The starting design is a 71-residue helical minibinder directed at an excisionase from Eubacteriales. Every structure and binding outcome here comes from computation, and none from measurement.

Target: MMASCVTPGTSYMSKYETAVLPEHSAPKKGRAEVPISEKCLLTLEEAAAYTGIGICKLREISNDERCDFVLWNGTKRMLKKDKLKAYLEAAYSI

Starting design: SKEERARILERILRRFRAHVAKNGSLSKQVVLDIVRESGEPDGSDMADLAEKKGAKAAIRTLERVIAELRS

This is the structural model for those sequences.
């Protein structure tokens, strides 16, 4: 028995299609990249980078039925950045 | 691409349906195995979704996502 979390290579099913590089051409969608600090929804990977908390721990917290910062976008879990931040600011331990 | 994405998800959907038809459920490990074998690098979200909401809900969610990719 082993508690382990694989760092996910995020499945890219997002409505936020990263522009396939048409090298040095005008952007198709009006943006190519948004800094994590400016996003309202984060993948587990982005949330780990943002918070410094491991993906395994964030997944565990977001699976709790009491979690109020998880949003399921189809088959992908997203975390509401501001609510995640508030949760962590109020928490003594996780 | 969206079409390639949809083909991968359809492979997953077919195997989910087949497994549920035979076994009645989708365990976490079965989901992880099917997703990996279908060309998707990380099945942890789908596995957690199926565990929390049940196999039928996971299948319905996949069907919706595939339909959206093809619209």
């Amino acid at each position: 028995m082993m508690a382990s979390c694989v760092t996910p290579g995020t499945s890219y099913m997002s409505k936020y299609e990263t522009a396939v590089l048409p090298e040095h051409s005008a952007p198709k969608k009006g943006r190519a990249e948004v800094p994590i600090s400016e996003k309202c929804l984060l993948t587990l990977e982005e949330a780990a980078a943002y918070t410094g908390i491991g993906i395994c721990k964030l997944r565990e917290i977001s699976n709790d039925e009491r979690c109020d910062f998880v949003l399921w976008n189809g088959t992908k879990r997203m975390l509401k950045k501001d609510k995640l931040k508030a949760y962590l600011e109020a928490a003594y331990s996780i | 691409s969206k079409e390639e994405r949809a083909r991968i998800l359809e492979r997953i959907l077919r195997r989910f349906r087949a497994h549920v038809a035979k076994n009645g459920s989708l365990s976490k490990q079965v989901v992880l195995d099917i997703v990996r074998e279908s060309g998707e690098p990380d099945g942890s979200d789908m596995a957690d979704l199926a565990e929390k909401k049940g196999a039928k809900a996971a299948i319905r969610t996949l069907e919706r996502v595939i339909a959206e990719l093809r619209s």

The binder docks mainly through helix 3. Its D45 and D48 form salt bridges with target R77, and D45 also pairs with K76. Binder S44, D48 and K52 hydrogen-bond to the target's R59, N63 and N63 backbone, respectively. Binder M46 and L49, with T61 and V65 of helix 4, cover target W72, G74 and T75.

Each trial changes the binder and is compared with the template, the best design so far.

Problem 1. Should we worry about E40D/S44A/T61Y?

Solution. Yes, binding is predicted to worsen greatly, and no reliable pose emerges. Alanine cannot make S44's hydrogen bond to target R59, and tyrosine may crowd target G74 and T75, where T61 rests. Loop residue E40 has no steady partner. The blame cannot be apportioned.

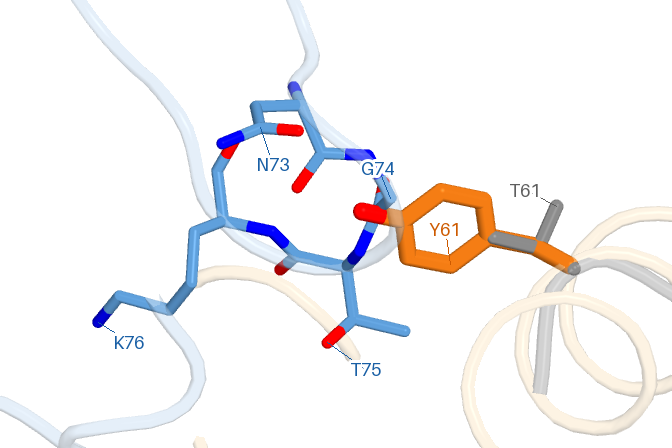
T61Y, laid onto the template's pose near target G74 and T75, with the old side chain gray, the new one orange and target residues blue. Only one of the repeated predictions is pictured each time, with dashes for its possible hydrogen bonds; the text counts only contacts that most of the models share.

Problem 2. How does predicted affinity respond to L49R?

Solution. It falls. Arginine still touches target W72 but loses T75, the pose shifts, and binder D45 no longer lies against target K76. A positive charge probably suits this spot poorly, with target K76 and R77 nearby.

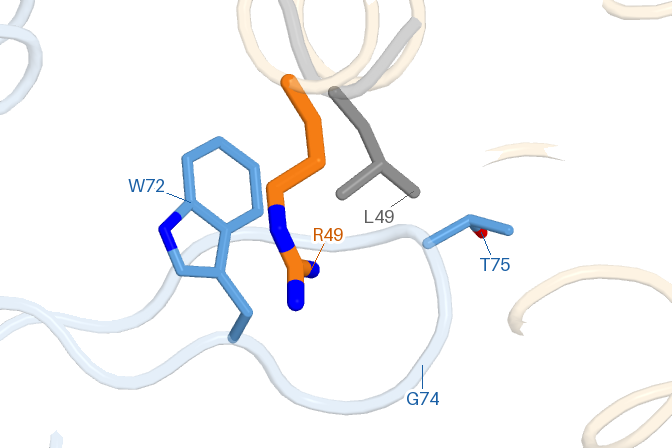
L49R beside target W72, G74 and T75.

Problem 3. Does D45W impair binding?

Solution. Yes, severely in the prediction, which finds no convincing pose. D45 lies against target W72, pairs with K76 and R77, and hydrogen-bonds to the R77 backbone. A bulky, neutral indole presumably cannot replace that compact charged network.

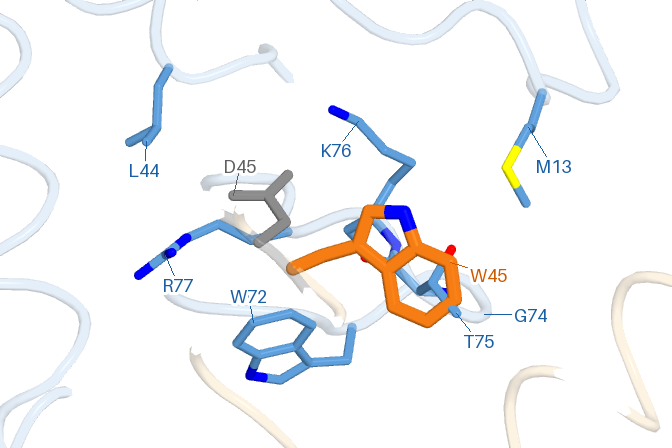
D45W, laid onto the template's pose near target W72, K76 and R77.

Problem 4. Is R5I/M46G/D48P cause for concern?

Solution. Yes, predicted binding is far worse, with no dependable docking. Glycine removes M46's contact with target T75, and proline removes D48's bonds to target N63 and R77. Both may also destabilize helix 3. R5, in helix 1, has no steady contact to lose.

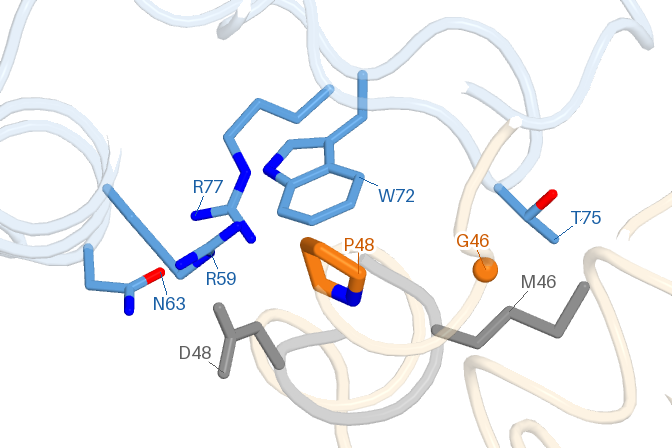
M46G and D48P, laid onto the template's pose near target N63, T75 and R77.

Problem 5. What happens to predicted affinity with R5I/E40N/D45I?

Solution. It drops sharply, and the pose is uncertain. Of these residues, only D45 steadily engages the target. Isoleucine cannot pair with target K76 or R77, making it the likeliest cause, though it is not tested alone.

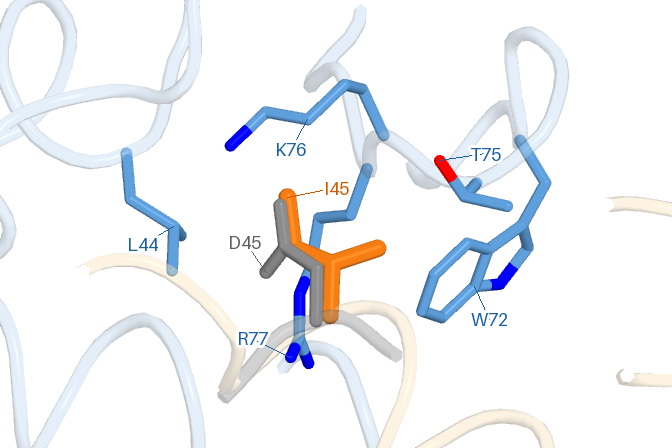
D45I, laid onto the template's pose near target K76 and R77.

Problem 6. Does L49Y weaken binding?

Solution. No, it greatly improves predicted binding and becomes the template. Tyrosine keeps leucine's partners, target W72 and T75, and its broad ring may cover them better. Binder K52 now leans on target N63, while D48 lies less snugly against N63 and V65 eases off target G74.

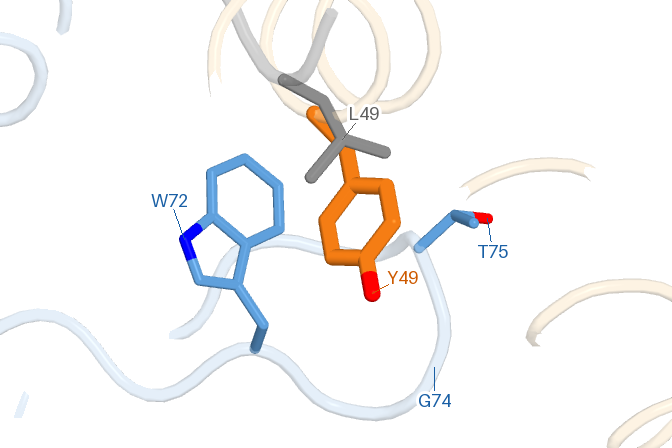
L49Y beside target W72, G74 and T75.

Problem 7. Should D48L worry us?

Solution. Yes, binding is expected to worsen greatly, with no trustworthy pose. Leucine can make neither D48's hydrogen bond to target N63 nor its salt bridge to R77. This polar patch seems to dislike a greasy side chain.

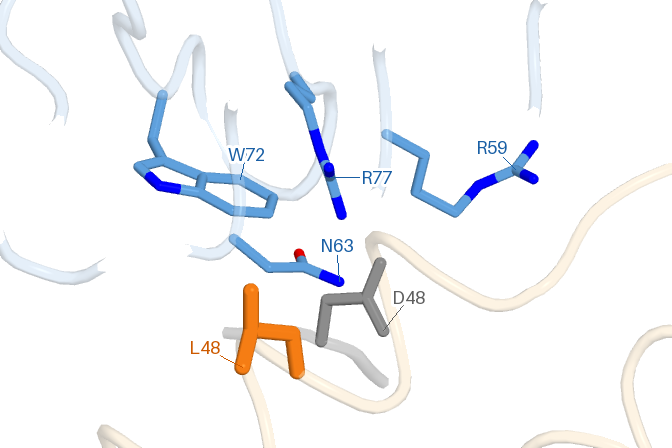
D48L among target R59, N63 and R77.

Problem 8. How does D45H affect predicted affinity?

Solution. It falls steeply, and the binder finds no clear placement. Histidine can form hydrogen bonds but lacks the negative charge that pairs D45 with target K76 and R77. Polarity alone appears insufficient here.

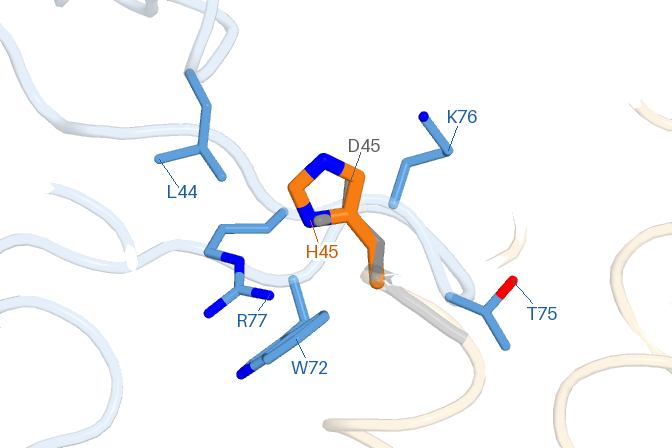
D45H, laid onto the template's pose near target K76 and R77.

Problem 9. Does P41A impair binding?

Solution. No, predicted binding stays about the same. Neither proline nor alanine steadily touches the target from this loop position, and the template is kept.

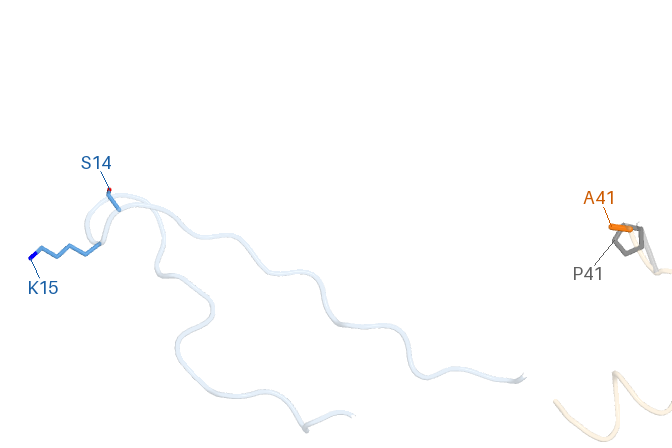
P41A with target S14 and K15.

Problem 10. Is S44E/Y49W/V65H a worry?

Solution. Yes, modelled binding is far worse, with no credible pose. S44 hydrogen-bonds to target R59, Y49 covers target W72 and T75, and V65 grazes target G74. Every replacement is larger, so crowding is plausible, but none is isolated.

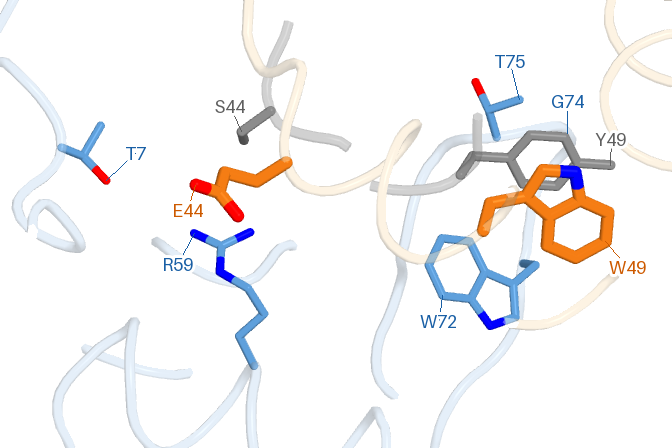
S44E and Y49W near target R59, W72 and T75.

Problem 11. What does D42Q do to predicted affinity?

Solution. It falls. In the loop before helix 3, aspartate only brushes target T7, and glutamine only brushes target K76. These faint contacts do not explain the loss, although a negative charge may help near the target's basic residues.

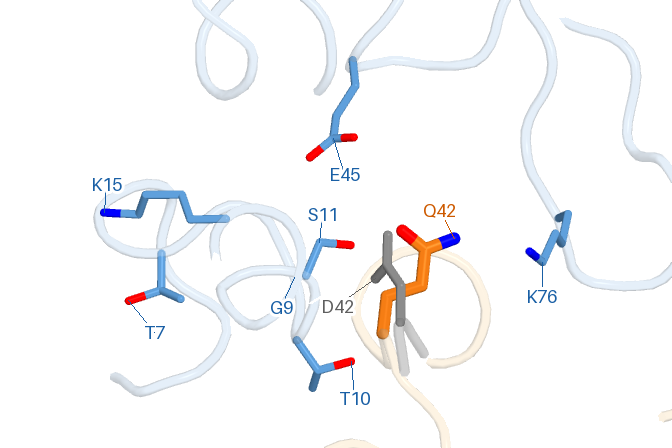
D42Q near target T7 and K76.

Problem 12. Does P41F/D48E/T61A harm binding?

Solution. Yes, predicted binding is impaired, and the pose differs. E48 preserves the bonds to target N63 and R77 and reaches R59. F41 gains target G74, while A61 gives up target G74 and T75. That lost packing may matter, but the changes cannot be separated.

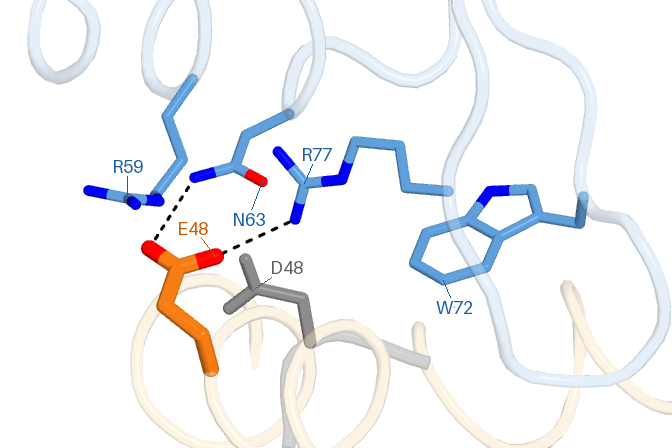
D48E among target R59, N63 and R77.

Problem 13. Should we worry about K2S/Y49L/T61V?

Solution. No, predicted binding improves, and this becomes the template, in a different pose. The restored L49 meets target N63 and W72, where tyrosine meets W72 and T75. V61 lies against target W72, where threonine lies against G74 and T75. Position 2 has no steady contact either way. Nonpolar packing around W72 may explain the gain, but no single change can be credited.

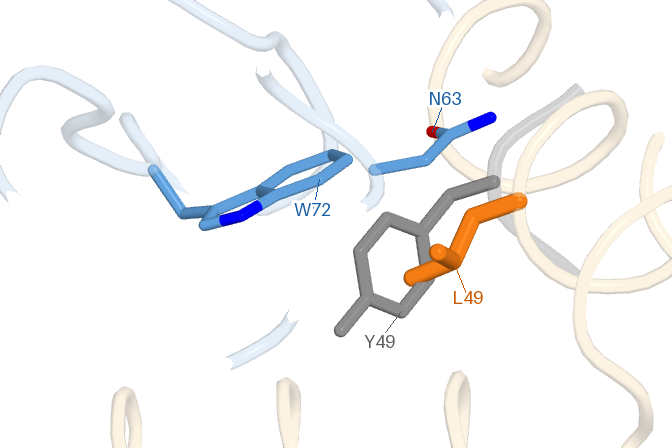
Y49L beside target N63 and W72, with the old binder laid onto the new pose.

Problem 14. How does predicted affinity respond to L49F?

Solution. It falls. Phenylalanine keeps target N63 and W72, but binder D45 loses its salt bridge to target R77, and D48 its hydrogen bond to N63. New contacts, D45 with target K76 and D48 with R59, apparently do not compensate. Tyrosine helps in the earlier pose, so a ring's value may depend on the docking.

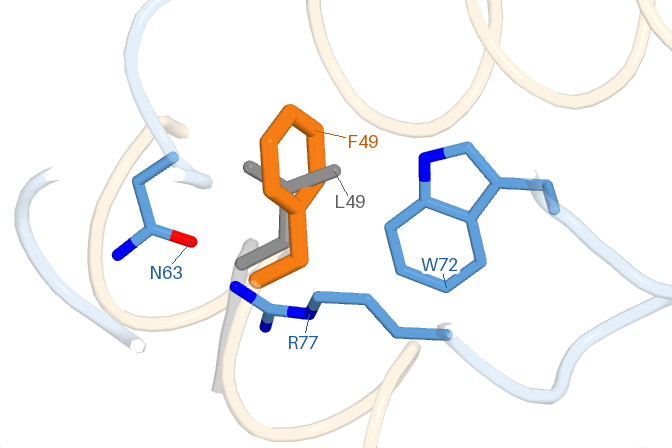
L49F near target N63, W72 and R77.

Problem 15. Does I12N/D42S/V61W impair binding?

Solution. Yes, heavily in the model, which settles on no pose. D42 now hydrogen-bonds through its backbone to target T75 and forms a salt bridge with K76, which serine cannot keep. Tryptophan at 61 may crowd target W72. I12 only skims target T75, but asparagine could unsettle helix 1. Any of these could contribute.

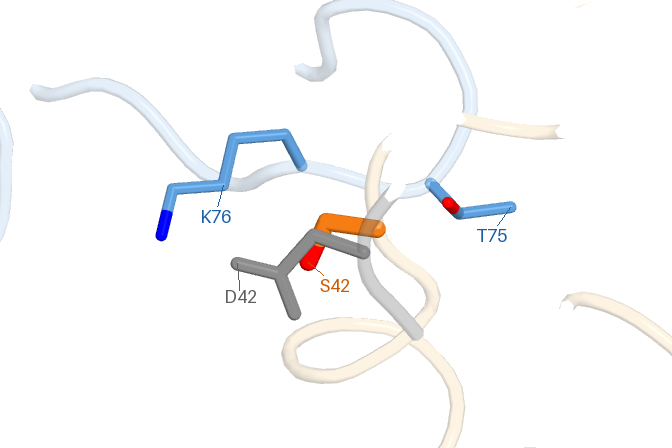
D42S, laid onto the template's pose near target T75 and K76.

Problem 16. Is D48S cause for concern?

Solution. No, it seems to leave predicted binding alone, and the template stays. Serine gives up D48's bonds to target N63 and R77, only grazing R59 and R77, and binder D45 also loses its R77 salt bridge. The contacts do not explain this tolerance. A small polar residue may fit where leucine does not, although leucine is tested on an earlier template.

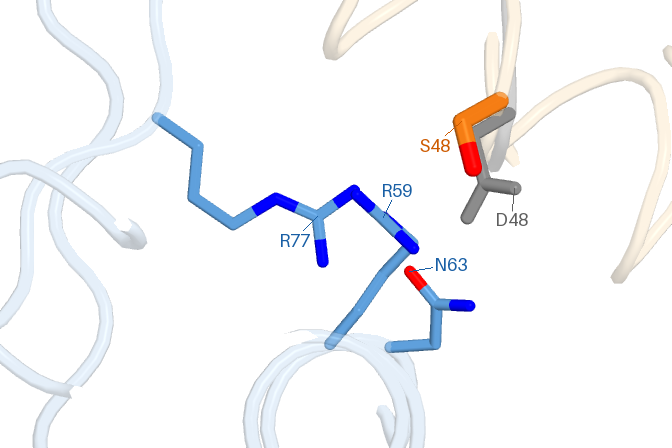
D48S among target R59, N63 and R77.

Problem 17. What happens to predicted affinity with D45Y/K53E/V61I?

Solution. It falls sharply, leaving no reliable pose. Tyrosine removes D45's charge pairing with target K76 and R77. The other changes alter K53, which rests on target N63, and V61, which rests on target W72. Losing D45 is the likeliest cause, given its other replacements, but is not isolated.

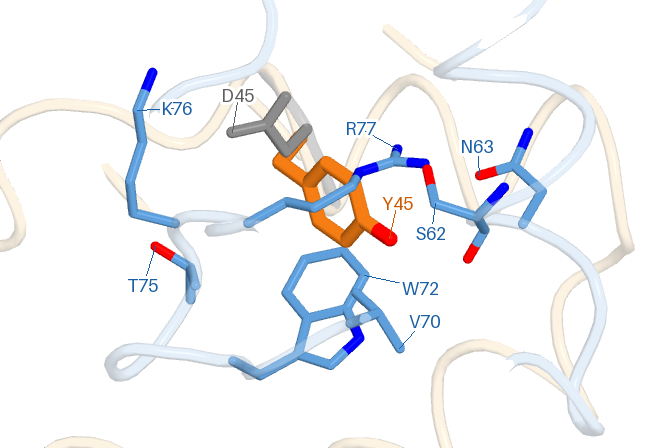
D45Y, laid onto the template's pose near target W72, K76 and R77.

The best design is the template from trial 13, predicted to bind far better than the start, with a confidently modelled interface. Because position 49 returns to leucine, it differs from the start only by K2S/T61V.

Final design: SSEERARILERILRRFRAHVAKNGSLSKQVVLDIVRESGEPDGSDMADLAEKKGAKAAIRVLERVIAELRS

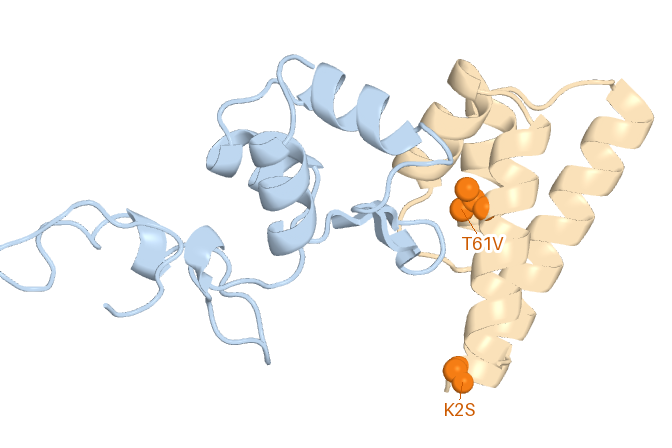
The final complex, with the target pale blue, the binder pale orange and side chains that differ from the start as orange spheres.

For this target, the predictions favor acidic side chains facing its K76 and R77. Binder D45 matters most clearly, since every variant replacing it fares far worse, and aspartate is also preferred at 42. Position 48, facing target R59, N63 and R77, favors a small polar residue, with aspartate and serine comparable in the final pose.

The predictions also favor nonpolar cover for target W72, supplied by binder M46, L49 and V61. Position 49 prefers tyrosine to leucine in the starting pose, but leucine to phenylalanine in the final one. Around this core, binder L9, V35 and E40 rest on the target's G74–T75 loop, R5 hydrogen-bonds to target N73, K53 leans on target N63, and R60 pairs with target E65, though none is tested alone.

The changes to avoid, by these predictions, are loss of the acid at 42 or 45, leucine at 48 and arginine at 49. Large rings at 61 and helix breakers in helix 3 are also suspect, though they appear only alongside other changes.